Scientist: The target is Protein NATD1 from Triatominae, possibly just one domain of it, and the binder is a nanobody.

Target: MAAFLYKPLLRNLKLDVLQLQTKPLFLSSVLKGLIHDEEKHYFILKMPNGVAHVTYKKLNGVLDLNHTYVPEKFRGTGVAAALAKEVFDYCLRNGIHVKISCNYLERYYEAHSSFYQSIVV

Starting nanobody: EVQLVESGGGLVQPGGSLRLSCAASGFTSDNTVDSWVRQAPGKGLEWVSYISSSGGYTNYADSVKGRFTISRDNSKNTLYLQMNSLRAEDTASYYCARDDLDDPDTNVWGQGTLVTVSS

Structure prediction before any mutation:
């Protein structure tokens, strides 16, 4: 549970490190790239103090992008849009066809469809 | 109770080597991204490296690529950072951190270990 995971940190943390759990950090000068875990079906965007991800199901060579998760501390920071862009760019670059079953990614695609229509089925 | 504990920091001369360890305990998830982050005195945080729990995905900041190696021993639940060819600008407190991909709101940090690179 979230409360359980935070209690040991509070006992061991100095003040600066405690802020890391709540403050979004976004390294402007460091390109992390998108992690594609093909075994577990994740696209992962790594920030200095957190991860955001898109999960998918694979069916007949098509990736059904079905869930986007952005930690609460990154909400409203542009991380969701950055994650979506990285995932669609990755799929376009690699010729990977996608189906979109996630509401956020559908809205992102609708706003950017001129760039990605060739890979969306 | 989940916990990350770093060790292996110390004073080293430029060009030297150190190996940092991060012992993890109390975690039940095996689907993680583990990382090293450093903070030089008076500076902001700098991401150093990350590794997936399977060990299949690693990456490094440009400032350390070719000199530092991240690794993990899952049988010991321990993350490592081998640091070679150390420079004065590598002086920092080094923190390990774990992100749980099954609960990404959870981001756990250790207390840090100080590395000083000086003549």
């Amino acid at each position: 549970m979230a409360a359980f995971l935070y209690k040991p940190l509070l006992r061991n943390l100095k003040l600066d490190v405690l802020q890391l759990q709540t403050k979004p950090l976004f390294l402007s000068s460091v390109l992390k790239g998108l992690i594609h875990d093909e075994e577990k079906h994740y696209f992962i965007l790594k920030m200095p103090n957190g991860v955001a991800h898109v999960t998918y199901k694979k069916l007949n060579g098509v990736l059904d992008l079905n869930h986007t998760y952005v930690p609460e501390k990154f909400r409203g920071t542009g991380v969701a849009a950055a994650l979506a862009k990285e995932v669609f760019d990755y799929c376009l670059r690699n010729g990977i066809h996608v189906k979109i079953s996630c509401n956020y990614l559908e809205r992102y695609y609708e706003a950017h469809s001129s760039f990605y229509q060739s890979i969306v089925v | 109770e989940v916990q990350l504990v770093e060790s292996g920091g110390g004073l080293v001369q430029p060009g030297g080597s150190l190996r940092l360890s991060c012992a993890a305990s109390g975690f039940t998830s095996d689907n993680t991204v583990d990382s090293w982050v450093r903070q030089a005195p008076g500076k902001g945080l700098e991401w150093v490296s990350y590794i997936s729990s399977s060990g299949g995905y690693t990456n490094y900041a440009d400032s350390v690529k070719g000199r530092f190696t991240i690794s993990r021993d899952n049988s010991k639940n321990t993350l490592y950072l081998q640091m070679n060819s150390l420079r004065a600008e590598d002086t920092a407190s080094y923190y390990c951190a774990r992100d749980d991909l099954d609960d990404p709101d959870t981001n756990v940090w250790g207390q840090g270990t100080l590395v000083t690179v000086s003549s």

Where is the site?

Colleague: Mainly on target strands running through Ile35, Tyr42, Lys46, His53 and Tyr69, plus adjoining loops. Numbering is sequential along each chain, not by an antibody scheme. Every structure and outcome here is a prediction, with no binding measurements behind it.

Scientist: Is the P104G, N107D mutant an upgrade or a downgrade for binding?

Colleague: A large predicted downgrade. In CDR3, Pro104 rests on target Tyr69, while Asn107 touches target Asn49 and hydrogen-bonds through its backbone to target Gln21. The mutant has no reliable placement. Glycine may loosen the loop, but the new charge could also be responsible.

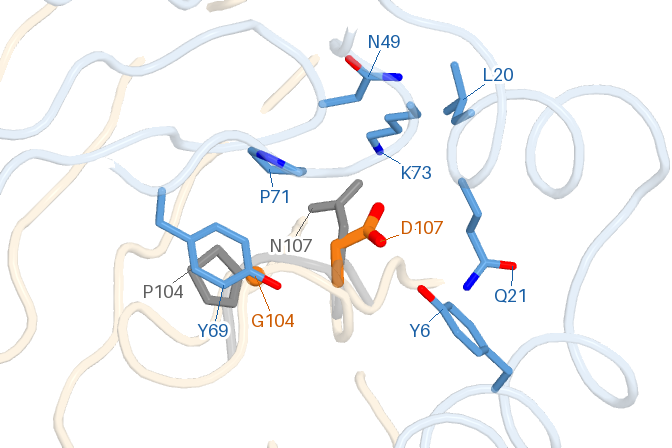
P104G and N107D overlaid on the earlier pose near target Tyr69 and Asn49, with old side chains gray, new ones orange and target residues blue. The close-ups each come from a single predicted structure, whose polar contacts are dashed; the discussion ignores those that don't recur across predictions.

Scientist: What is the expected effect of N31K with D102I?

Colleague: Binding is expected to diminish sharply. Asn31 in CDR1 and Asp102 in CDR3 both hydrogen-bond to target Tyr42, and Asn31 also touches target Lys40. No convincing pose remains. Isoleucine's side chain cannot hydrogen-bond, and lysine may be repelled by Lys40.

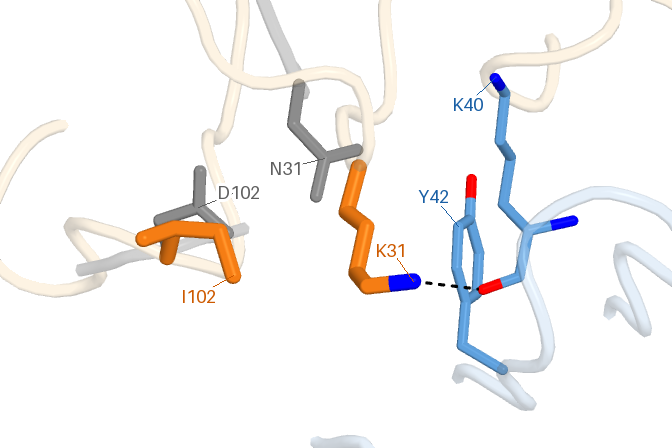
N31K and D102I beside target Lys40 and Tyr42.

Scientist: True or false: D30E with Y50Q changes binding very little.

Colleague: False; predicted binding deteriorates greatly. Asp30 in CDR1 only grazes target Lys40, whereas Tyr50 in CDR2 lies against target Ile35 and Lys46. Polar glutamine may suit that surface poorly, but with two substitutions and an uncertain pose, the cause stays open.

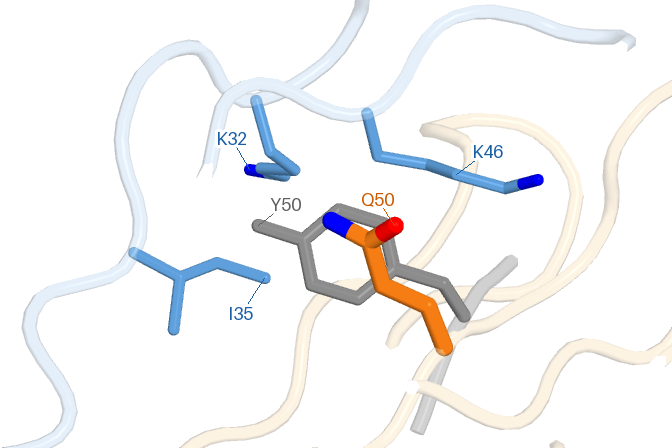
Y50Q near target Lys32, Ile35 and Lys46.

Scientist: Is L101S with V108A an upgrade or a downgrade?

Colleague: A large downgrade in the prediction, with no dependable pose. Both sit in CDR3. Val108 has no consistent target contact, but Leu101 covers target Tyr42, Ile44 and Val51, and its backbone bonds to target His53. Serine is probably too small and polar for that hydrophobic patch, though it isn't tested alone.

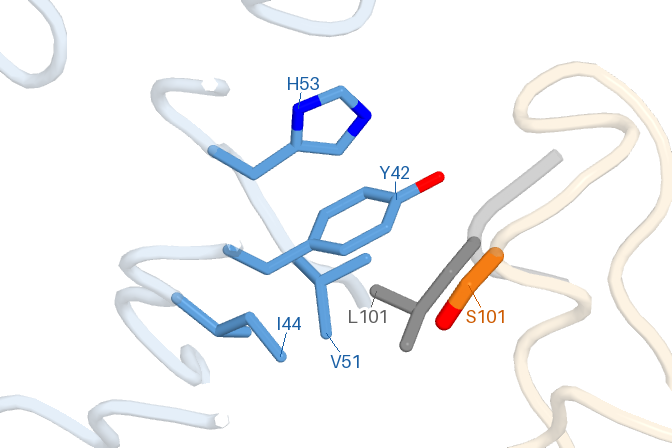
L101S overlaid on the earlier pose by target Tyr42, Ile44, Val51 and His53.

Scientist: What should we expect from Y50T with G56R?

Colleague: They are expected to enhance binding. In CDR2, Thr50 keeps tyrosine's contact with target Ile35 but gives up Lys46. Arg56 forms a salt bridge to target Glu39, where glycine had no steady partner. The pose shifts: binder Asp30, Ser35 and Val37 gain contacts with target Lys40, Lys46 and Pro48 respectively, while binder Asn31, Tyr57 and Asn107 lose some packing. The charge pair plausibly helps, but neither substitution is isolated. Both enter the working design, our comparison from here.

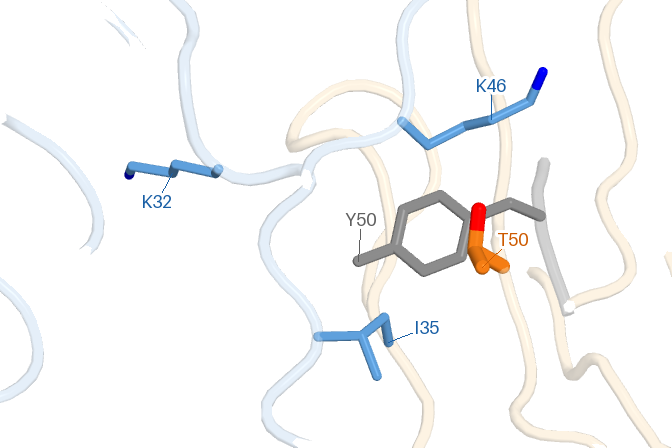
Y50T near target Lys32, Ile35 and Lys46.

Scientist: True or false: N59R with P104A makes little difference.

Colleague: False; modelled binding deteriorates badly. Like Asn59 in CDR2, arginine touches target Ile35 and bonds to the Leu34 backbone, but it trades the bond to target Lys32's backbone for contact with Gly33. Ala104 still meets target Tyr69. Elsewhere, binder Ser54, Leu101 and Asp105 lose contacts with target Glu39, His53 and Pro71 respectively, suggesting that the loops sit less well.

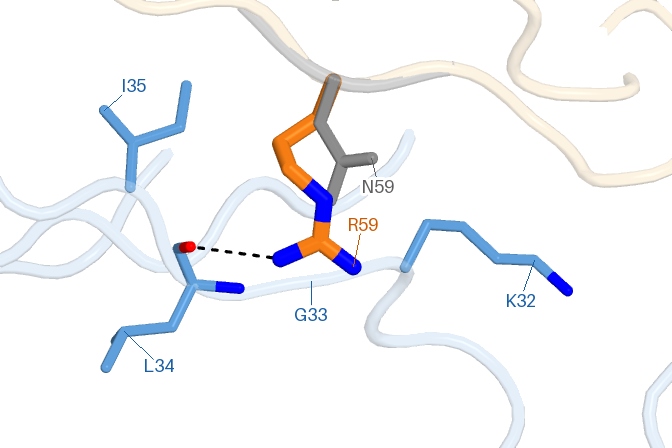
N59R near target Lys32, Gly33, Leu34 and Ile35, with the old binder overlaid on the new pose.

Scientist: Upgrade or downgrade for S35T with Y57R?

Colleague: A steep predicted downgrade. Binder Ser35 in CDR1 touches target Lys46, and Tyr57 in CDR2 lies along target Asp37, Glu38 and Glu39. Arginine looks suited to those acids, yet the mutant finds no trustworthy pose. The flat ring may matter, or threonine's extra methyl may crowd the interface.

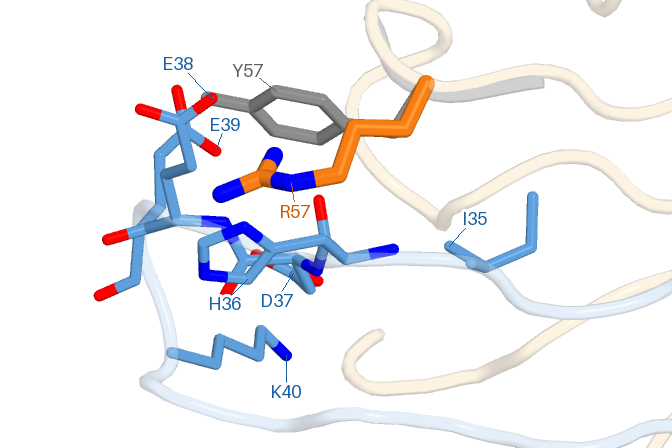
Y57R overlaid on the earlier pose by target Asp37, Glu38 and Glu39.

Scientist: What is the expected effect of S35I with N107Y?

Colleague: Much weaker predicted binding, again without a reliable pose. Binder Ser35 contacts target Lys46, and Asn107 now bonds to target Asn49's backbone. Both replacements are bulkier. Threonine and isoleucine both branch close to the backbone, so position 35 may lack room, though each comes with another substitution.

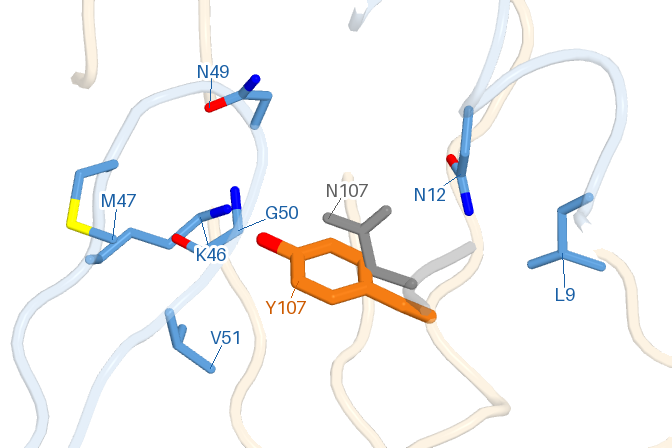
N107Y overlaid on the earlier pose near target Lys46, Asn49 and Val51.

Scientist: True or false: S53D with T106Q leaves binding much the same.

Colleague: False; predicted binding improves. Ser53 in CDR2 hardly reaches target Lys40, but aspartate makes a salt bridge with it. That may outweigh the nearby like charge of target Asp37 and binder Ser54's lost bond to target Glu39. Position 106 in CDR3 has no steady contact either way, though it could still contribute. The working design takes both.

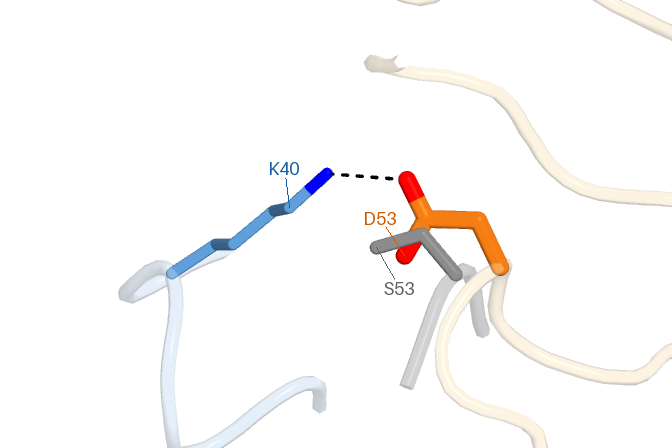
S53D beside target Lys40.

Scientist: Is S52T an upgrade or a downgrade?

Colleague: Neither; a predicted sideways move. In CDR2, threonine presses against target Asp37, which serine only brushes. Binder Leu101 gains packing with target His53, while binder Val33 and Leu45 lose target Ile44 and Pro48 respectively. These changes seem to cancel, and Ser52 stays.

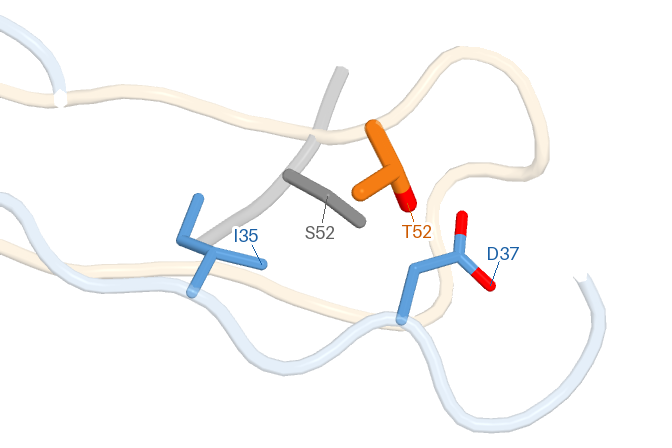
S52T near target Ile35 and Asp37.

Scientist: What do the predictions say about L101T?

Colleague: It is expected to diminish binding. Threonine still touches target Tyr42 and Ile44, but the backbone bond to target His53 disappears. Binder Asp102 gains a bond to target Tyr42, and binder Asn59 loses contact with target Ile35. This lone substitution suggests that leucine's longer hydrophobic side chain seats the loop better.

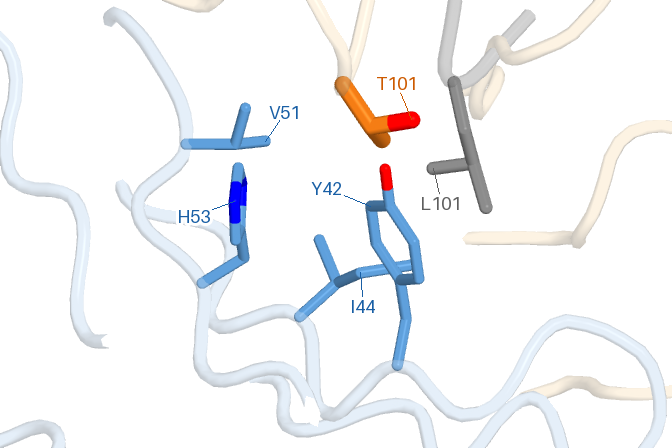
L101T among target Tyr42, Ile44, Val51 and His53.

Scientist: True or false: T32Y changes binding very little.

Colleague: False; computed binding improves. Threonine and tyrosine at this CDR1 position both merely graze target Lys40, so the contacts don't explain the gain. Tyr32 joins the working design.

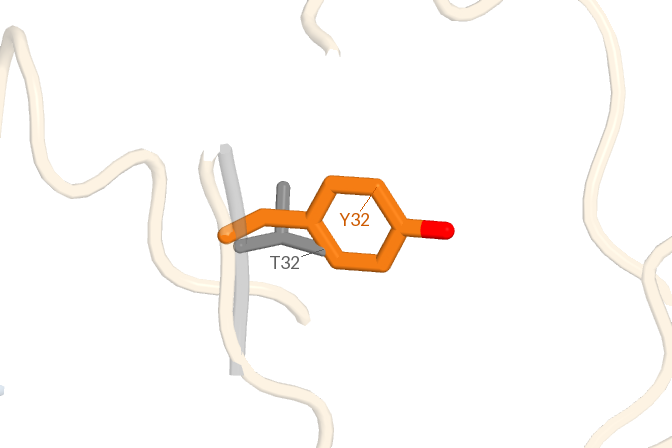
T32Y, with no target residue close enough to be drawn.

Scientist: Is S54H with N59L an upgrade or a downgrade?

Colleague: A large modelled downgrade. Ser54 in CDR2 barely reaches target Glu39, and histidine instead bonds to target Asp37. Leu59 keeps contact with target Ile35, but its side chain cannot make asparagine's bond to the Leu34 backbone. The pose moves, and binder Val33, Ser35 and Tyr57 lose target Ile44, Lys46 and Glu38 respectively. Either substitution could drive that shift.

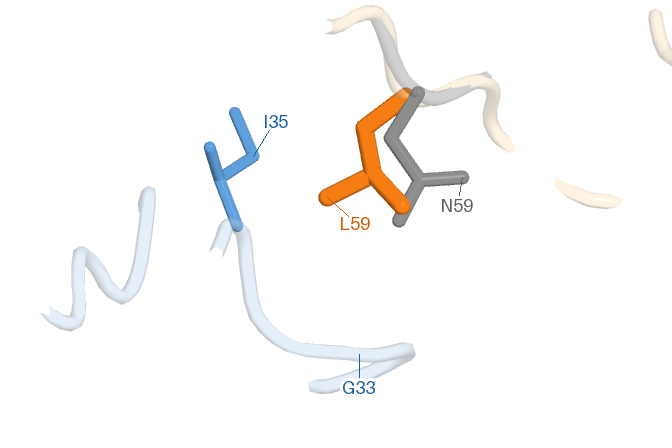
N59L near target Gly33 and Ile35, with the old binder overlaid on the new pose.

Scientist: What is expected of N31L with T58R?

Colleague: Binding is expected to fall steeply. Asn31 now hydrogen-bonds to target Lys40 and Tyr42, whereas leucine only leans on them. Position 58 in CDR2 skims target Ile35 with either side chain, and binder Tyr57 loses target Glu39. The missing hydrogen bonds are a plausible cause, though not an isolated one.

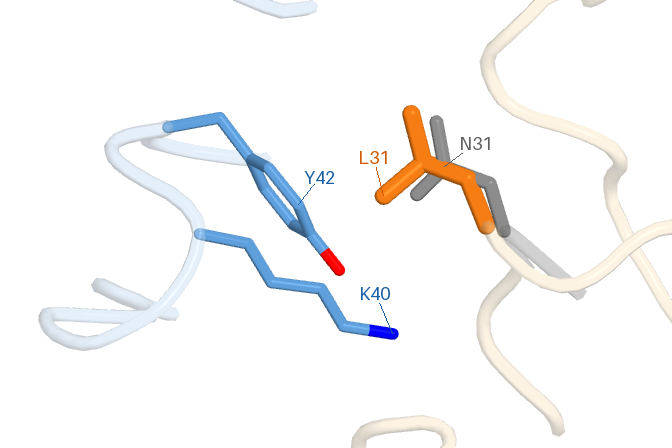
N31L beside target Lys40 and Tyr42.

Scientist: True or false: S52G with L101R has little effect.

Colleague: False; predicted binding deteriorates severely, and no convincing pose emerges. Ser52 scarcely touches target Asp37, while Leu101 rests on target Tyr42 and Ile44 and bonds to His53 through its backbone. Charged arginine probably suits this patch poorly, consistent with the other polar replacements, though glycine may also loosen CDR2.

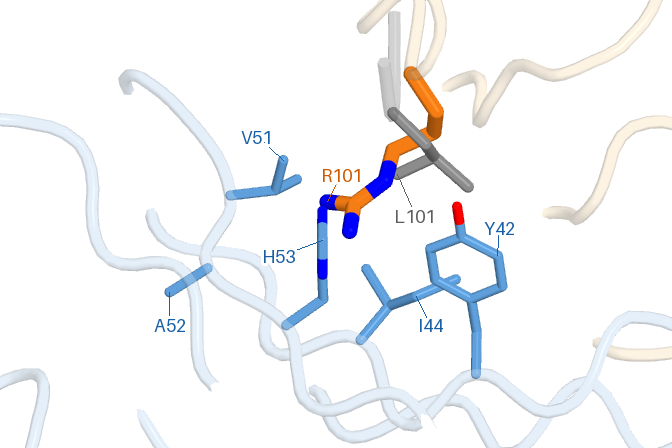
L101R overlaid on the earlier pose by target Tyr42, Ile44, Val51 and His53.

Scientist: Upgrade or downgrade for D105N?

Colleague: Neither; predicted binding is about level. In CDR3, both side chains touch target Pro71 and hydrogen-bond to target Tyr69 and the Glu72 backbone. The charge therefore seems dispensable. Asp105 stays.

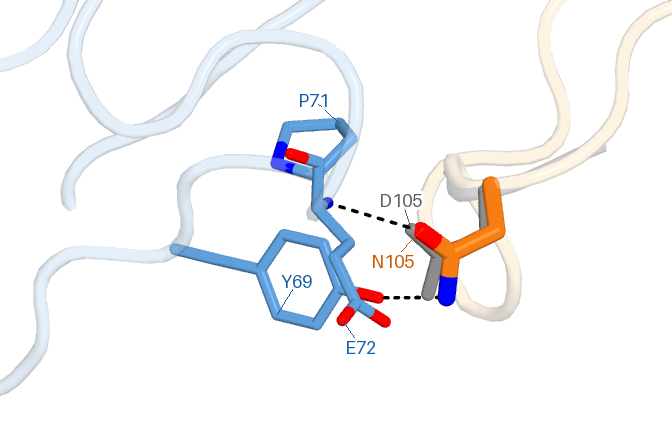
D105N near target Tyr69, Pro71 and Glu72.

Scientist: Which design is best overall?

Colleague: The one carrying T32Y, Y50T, S53D, G56R and T106Q. Its predicted binding is far better than the start's, with a confidently modelled interface.

Final nanobody: EVQLVESGGGLVQPGGSLRLSCAASGFTSDNYVDSWVRQAPGKGLEWVSTISDSGRYTNYADSVKGRFTISRDNSKNTLYLQMNSLRAEDTASYYCARDDLDDPDQNVWGQGTLVTVSS

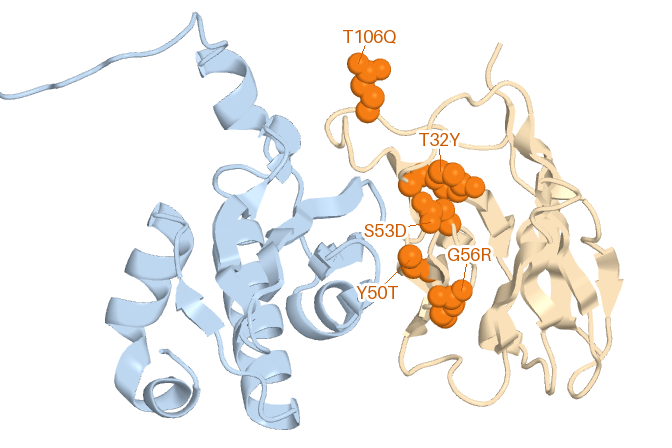
The final complex, with the target pale blue, the binder pale orange and side chains that differ from the start as orange spheres.

Scientist: So what does this target want from a binder?

Colleague: The predictions favor leucine at binder position 101, over target Tyr42 and Ile44, and hydrogen-bonding side chains at 31, 59 and 105, facing target Lys40 and Tyr42, the Leu34 backbone, and Tyr69 respectively. They also favor complementary charges: binder Arg56 by target Glu39, and binder Asp53 by target Lys40. Binder Asp62 and Asp99 pair with target Lys32 and Lys46, though neither is varied.

The best model has binder Thr50 on target Ile35, small Ser35 by target Lys46, Tyr57 along the target's acidic stretch and Pro104 on target Tyr69. Binder Tyr32 is favored for unclear reasons.

The clearest thing to avoid is a polar or charged replacement for Leu101. More tentatively, since the evidence comes from paired substitutions, the predictions disfavor branched side chains at binder position 35 and replacing binder Asn31, Tyr57, Asn59, Pro104 or Asn107.